Client: The target is the Glyoxalase/Bleomycin resistance-like N-terminal domain-containing protein from Bacteroidota.

Target sequence: MNNIQFLALQPFIPSGSDFEKAKAFFTELGFTVNWSDGSYAGLEKDSCRFILQKYDQPQFAENLMLTIAVNDVAAFRDEVLARELPEKYGIRIGGIQSQPYGKEVNLIDPAGVCWHFVE

Starting nanobody: EVQLVESGGGLVQAGGSLRLSCAASGFTVSRNLMTWYRQAPGKEREWVAAIRSDGRLYYADSVKGRFTISRDNSKNTVYLQMNSLKPEDTAVYYCNVIPHGALEEEDQYWGQGTQVTVSS

A model of the two together, with the target as the first chain:
């Protein structure tokens, strides 16, 4: 594989019952919607890319595990709360967990997917 | 119902070895943050070692190079291999889980503990 470059990895992420609301939520987190056709949306922020899929299956969402490395977990959590994203989108965000290896905060998105934001 | 059951503690001479086990039920150890803590008499409970869902391992400085945390997913069990034991390692050792979807401080669980006593 010496001449083959993998240029990006883009998992499919379920939207839950309201695709447009989920898309708006991720835009508030700072993702850009690169393309969308009403059933799929390509989202990107910094080096993170995924495809939001119009798909509502709670068991699938609960089984999905994601980690995003961030530079400042506390600032991220503060911004989520300042924007009132839990109230606007029905998401949940936990307290900062200070582990010996770093800080992290968990966020449950509109579909029920848990995102681990780790410093 | 989440349960954690520690075993494998005992009395051992300094320089010896013990292997602790934490058998889990009600959740899958490979999907969650699993941690060993210990508490010596008259001291605060202190962090010892952790294994994350992604397989990364972390150790307190006082045990690095001597202790190894591992898991066996087929048995839903986490281990702490303790080598080159010192009298300072004498404590009750506790297994702890923080579920991957935990949002609140009370969303963690503890086992009953297993006593490790290292004689000089």

Consultant: Every structure and outcome here is a computed prediction, not a laboratory measurement.

Client: What do the binder substitutions Y58F and G101R do in the first trial?

Consultant: Together they are predicted to bind far better, and both carry forward. The starting nanobody has no reliable placement; now F58 in CDR2 rests against target P100 and Y101, while R101 in CDR3 meets target E62 and hydrogen-bonds to the G112 backbone. This trial cannot divide the credit.

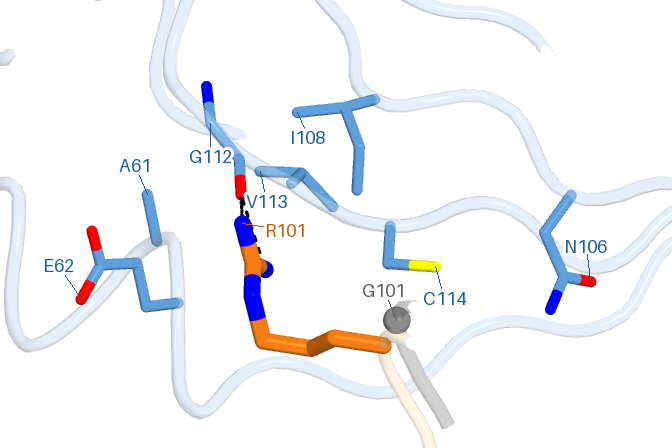
G101R near target E62 and G112, with the old side chain gray, the new one orange and target residues blue. Throughout, dashed lines are the polar contacts of just the one model drawn; a bond that most other predictions lack is treated as absent in the text.

Client: What about R101N?

Consultant: It is predicted to bind worse than the best design so far. Asparagine touches target C114 but gives up E62 and the G112 hydrogen bond, probably because it lacks arginine's reach.

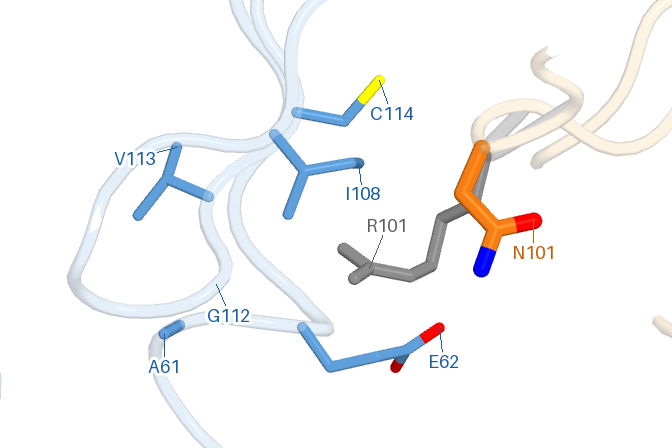
R101N near target E62, G112 and C114.

Client: And L103Y, also in CDR3?

Consultant: Predicted binding is worse. Leucine nestles among target R92, G94, N106 and I108, its backbone hydrogen-bonded to that of G95. Tyrosine adds a hydrogen bond to R92 and keeps I108 but loses the rest, suggesting that its ring fits poorly.

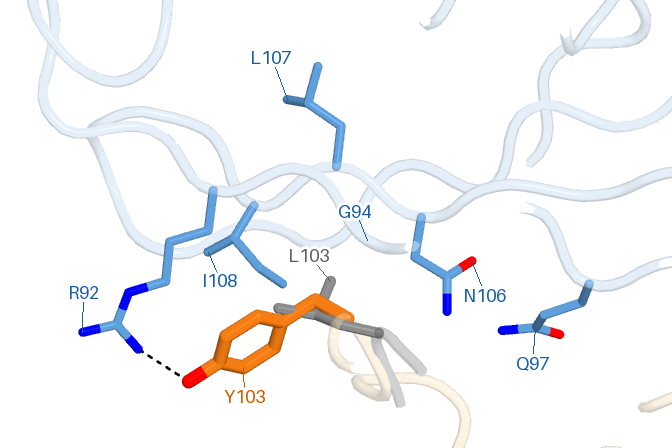
L103Y beside target R92, G94, N106 and I108.

Client: How does R31L in CDR1 fare?

Consultant: This variant is predicted to bind worse. Both side chains lie against target M65, but leucine has no polar group to replace arginine's hydrogen bonds with the N63 side chain and backbone.

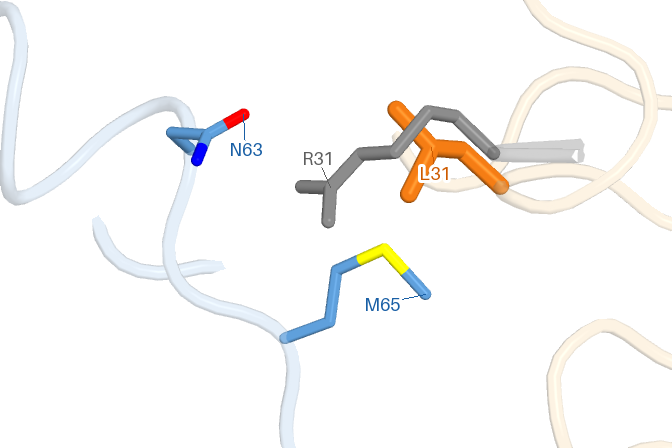
R31L beside target N63 and M65.

Client: What happens with L103F and E105D?

Consultant: The pair is predicted to bind worse. Phenylalanine keeps the backbone bond to target G95 but trades N106 for I93. The shorter D105 only grazes target I96 and Q97, whereas glutamate sits against Q97. Either substitution could be responsible.

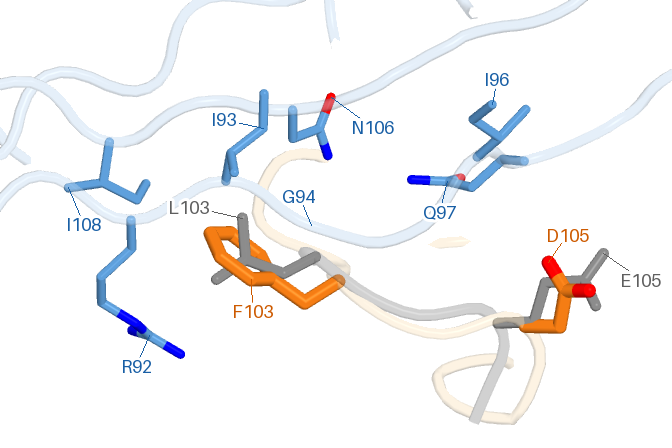
L103F and E105D near target I93, Q97 and N106.

Client: And R31L with H100F?

Consultant: The prediction is worse binding. The bonds to target N63 disappear again, while F100 keeps histidine's contact with target M65 and backbone bond to H116, and also leans on H116. R31L is unfavorable alone, so phenylalanine's own effect is unclear.

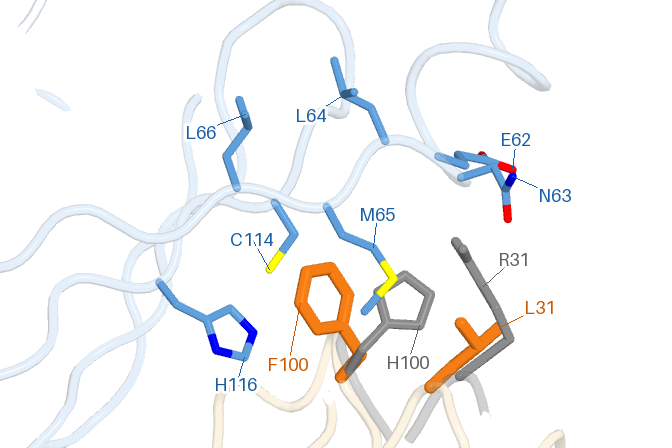
H100F and R31L near target N63, M65 and H116.

Client: What about R31H with R101Y?

Consultant: That design is predicted to bind far worse and has no reliable placement. It replaces the arginines that bond to target N63 and G112. Losing both anchors is a plausible cause, though there are no new contacts to inspect.

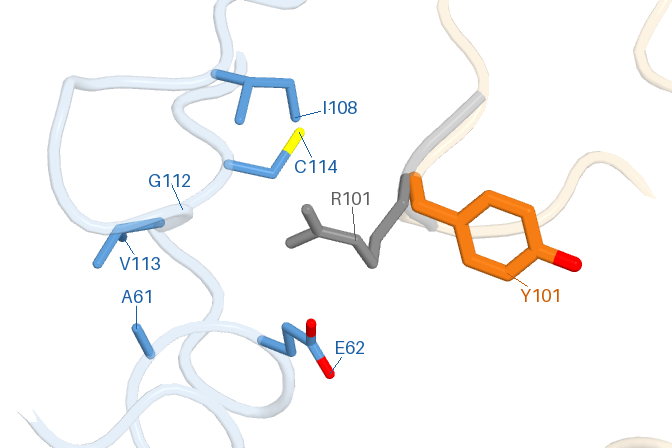
R101Y near target E62, G112 and C114.

Client: How does H100W do?

Consultant: It is predicted to bind better and joins the best design so far. Tryptophan retains target M65 and the backbone bond to H116, spreads across L66, C114 and H116, and hydrogen-bonds to the C114 backbone. Its broad ring probably fills this partly nonpolar patch more fully than histidine.

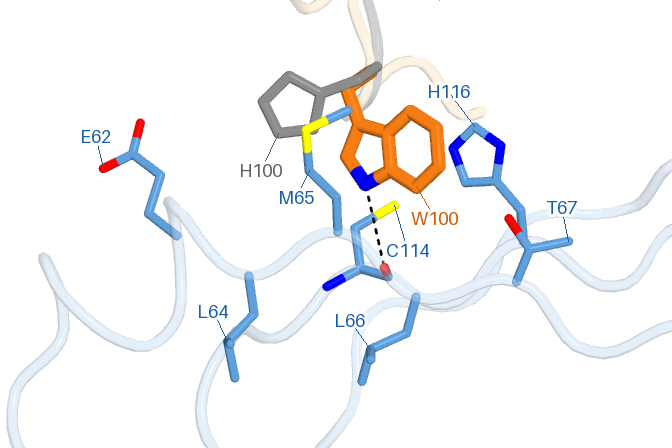
H100W among target M65, L66, C114 and H116.

Client: What does L103T do to that design?

Consultant: Binding is predicted to be worse. Threonine preserves the bond to target G95 and contact with N106 and I108, but loses R92 and G94, perhaps because it is shorter. Binder R101 also ends up near target R92, where the positive charges may repel.

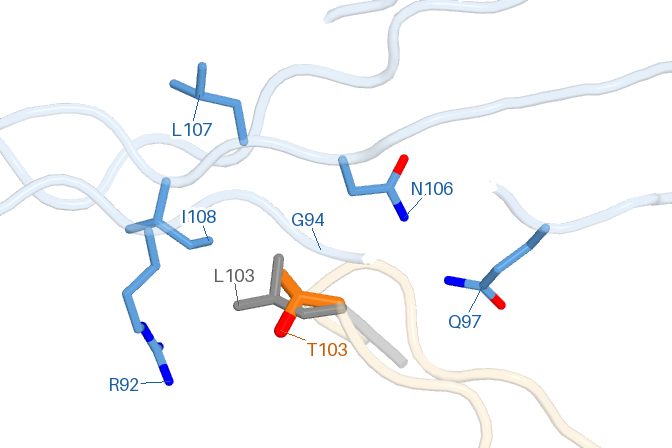
L103T beside target R92, G94, N106 and I108.

Client: And F58W?

Consultant: Predicted binding is about the same, so F58 stays. Either ring covers target P100 and Y101, and the larger one finds no additional partner.

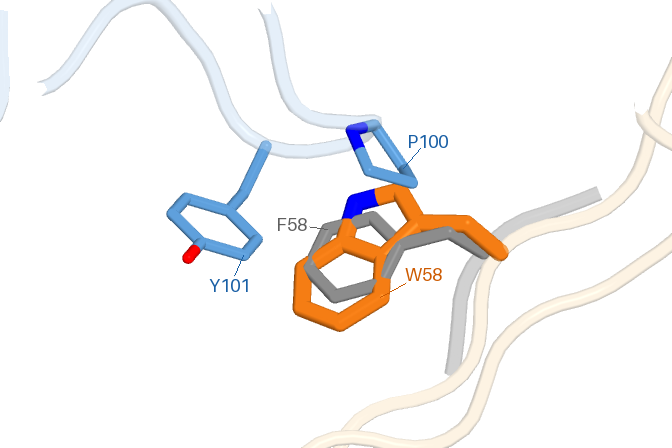
F58W beside target P100 and Y101.

Client: What about L103M?

Consultant: It is predicted to bind about equally well, and leucine stays. Methionine reproduces leucine's contacts, including the bond to target G95, and adds I93. A flexible nonpolar chain of similar size seems an adequate substitute.

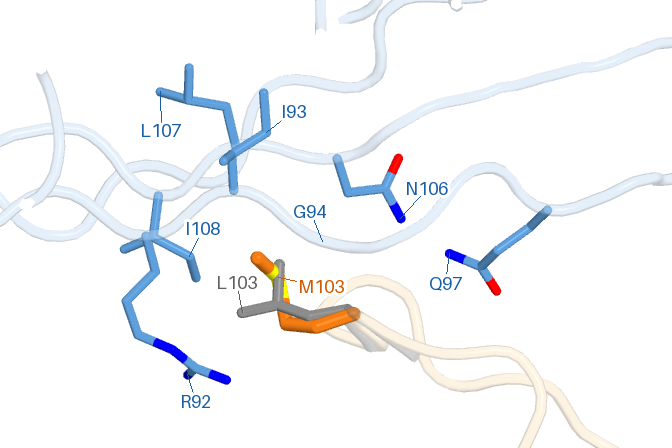
L103M among target R92, I93, N106 and I108.

Client: How do I98D and L103Q fare together?

Consultant: They are predicted to bind worse, and the nanobody shifts position. D98 meets target Q97, whereas isoleucine brushes Q99, but Q103 has no stable contact in place of leucine's. Binder W100 also loses target L66. Polar glutamine may suit leucine's site poorly, though this trial does not isolate it.

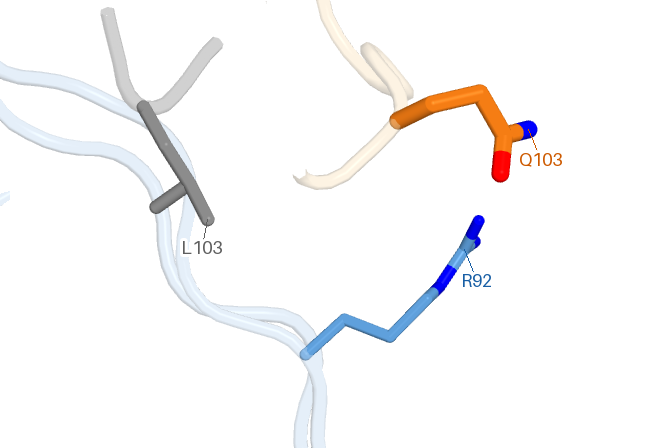
L103Q near target R92, with the old binder laid onto the new pose.

Client: And L33Y with L103K?

Consultant: Predicted binding is far worse, with no dependable pose. Beforehand, L33 touches target Y101 and L103 adjoins target R92. Lysine might repel that arginine, or the new tyrosine might crowd the interface, but both ideas are conjecture.

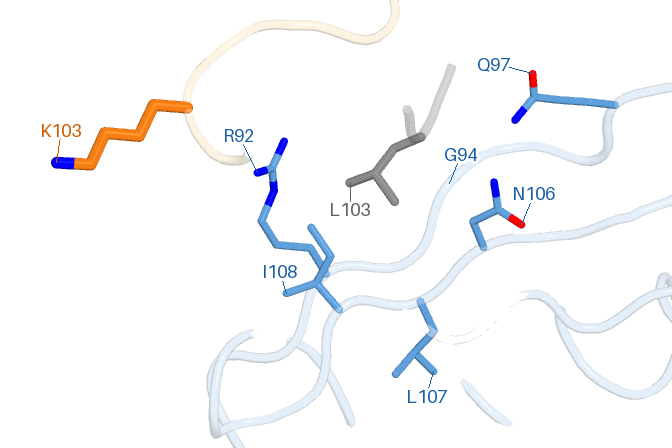
L103K near target R92 and I108, with the variant laid onto the earlier design's pose.

Client: What does the reversion R101G do?

Consultant: It is predicted to bind worse. Glycine only skims target I108 and C114, losing E62 and the G112 bond, and binder W100 no longer presses against C114. Together with R101N, this supports a contribution from arginine itself.

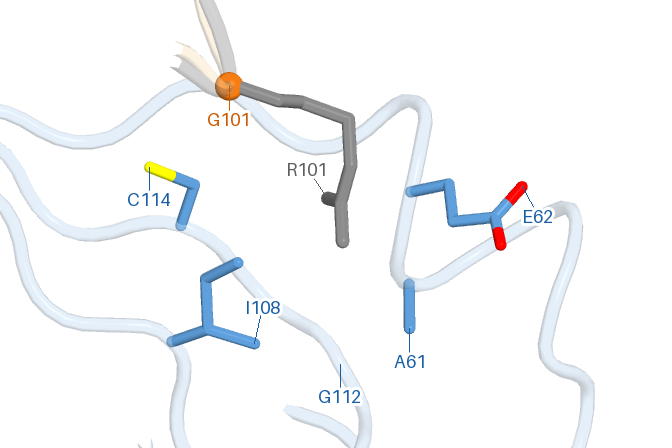
R101G near target E62, I108, G112 and C114.

Client: And S53A in CDR2?

Consultant: Predicted binding is essentially unchanged, so serine stays. Both residues scarcely reach target M65, so the hydroxyl seems to matter little.

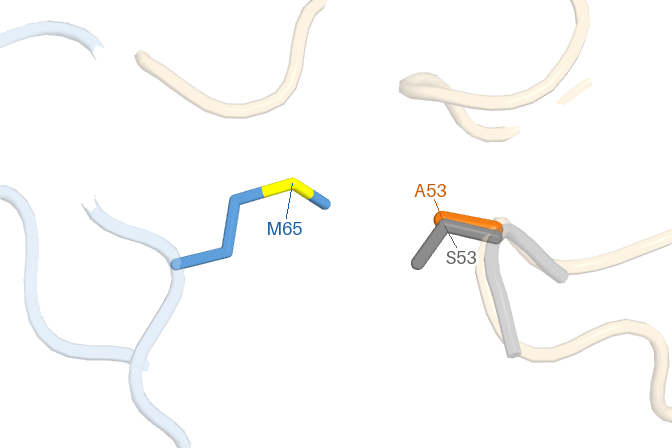
S53A near target M65.

Client: What about R31N with W100F?

Consultant: This combination is predicted to bind worse. N31 keeps target M65 but loses the N63 backbone bond. F100 keeps target M65 and H116 but gives up L66 and C114. Both smaller side chains lose contacts, so both may contribute.

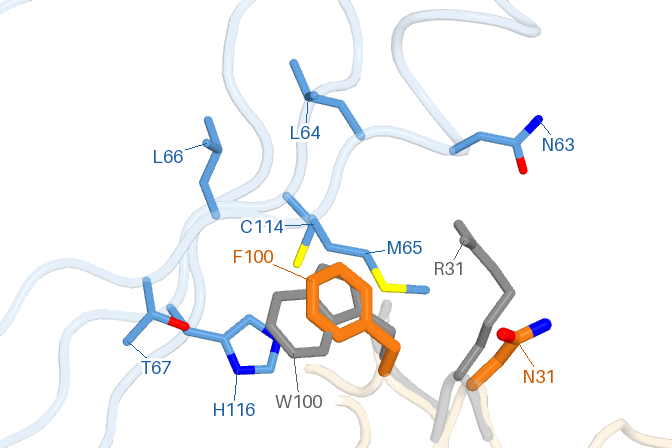
W100F and R31N near target N63, M65, L66 and C114.

Client: How does L33V with L103T do?

Consultant: Predicted binding is about level with the best design so far, and neither is kept. V33 mostly withdraws from target Y101. T103 keeps target I108 and hydrogen-bonds to R92, but loses the G95 bond. Meanwhile, binder R52 gains a hydrogen bond to target Y101 and a salt bridge with target E104. These may offset the cost seen with L103T alone.

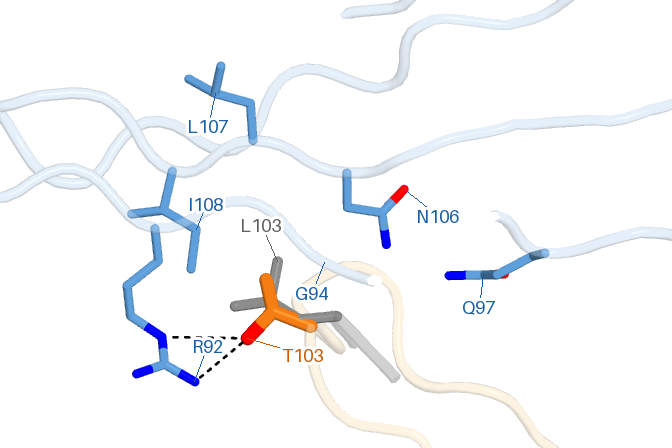
L103T near target R92, N106 and I108.

Client: And R52T with I98Q?

Consultant: The pair is predicted to bind better, and both carry forward. Where isoleucine only brushes target Q99, Q98 hydrogen-bonds to Q97 and Q99, a natural pairing of amides. T52 touches target Y101 as arginine does, and binder R56 replaces L33 against that ring. The new bonds are a plausible cause, but neither substitution is tested alone.

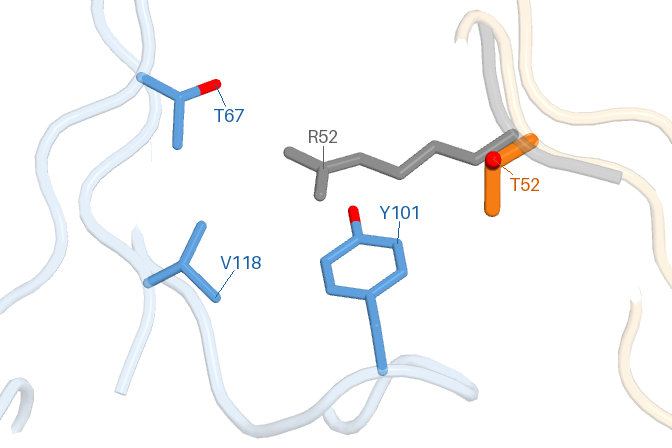
R52T near target T67, Y101 and V118.

Client: What happens with R31I and E104D?

Consultant: That variant is predicted to bind far worse. I31 keeps target M65 but loses the bonds to N63. D104 still bonds to the target G95 backbone but leaves G94, and binder L103 loses its own backbone bond to G95. Disturbing separate anchors together may explain the large drop.

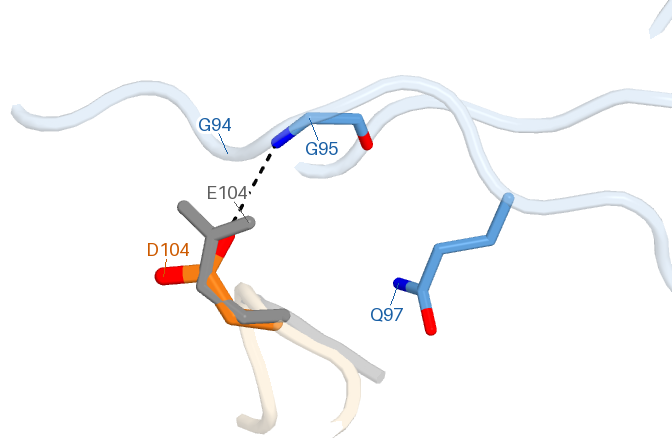
E104D near target G94, G95 and Q97.

Client: Which design is best overall?

Consultant: The one carrying R52T, Y58F, I98Q, H100W and G101R. It has a confidently modelled interface and is predicted to bind far better than the start.

Final sequence: EVQLVESGGGLVQAGGSLRLSCAASGFTVSRNLMTWYRQAPGKEREWVAAITSDGRLFYADSVKGRFTISRDNSKNTVYLQMNSLKPEDTAVYYCNVQPWRALEEEDQYWGQGTQVTVSS

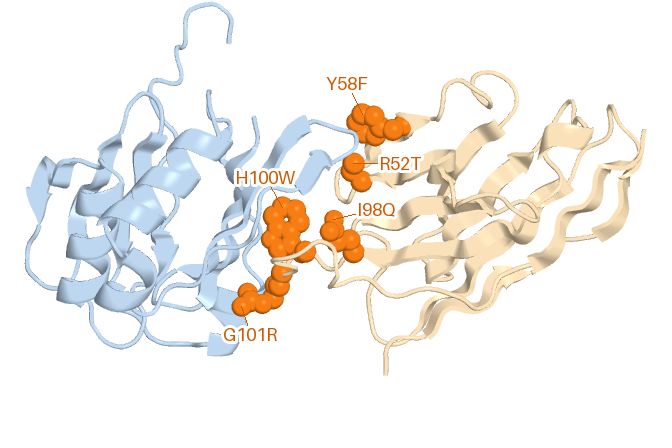
The whole final complex, with the target pale blue, the binder pale orange and side chains that differ from the start as orange spheres.

Client: So what does this target want from a binder?

Consultant: The predictions favor an interface carried mainly by CDR3. They prefer tryptophan at binder position 100, covering target M65, L66, C114 and H116, and arginine at 101, reaching target E62 and G112. Position 103 suits leucine or methionine, lying between target R92, N106 and I108 with its backbone paired to G95. Binder Q98 offers an amide to target Q97 and Q99, and binder E104 meets target G94 and G95, though neither is tested alone.

Outside CDR3, the predictions favor arginine at 31 for hydrogen bonds to target N63. Phenylalanine or tryptophan at 58 covers target P100 and Y101, with binder T52 and R56 also touching that tyrosine.

They argue against replacing binder R31 or R101, shrinking W100, or putting aromatic, charged or polar side chains at 103, although threonine there is tolerated alongside L33V.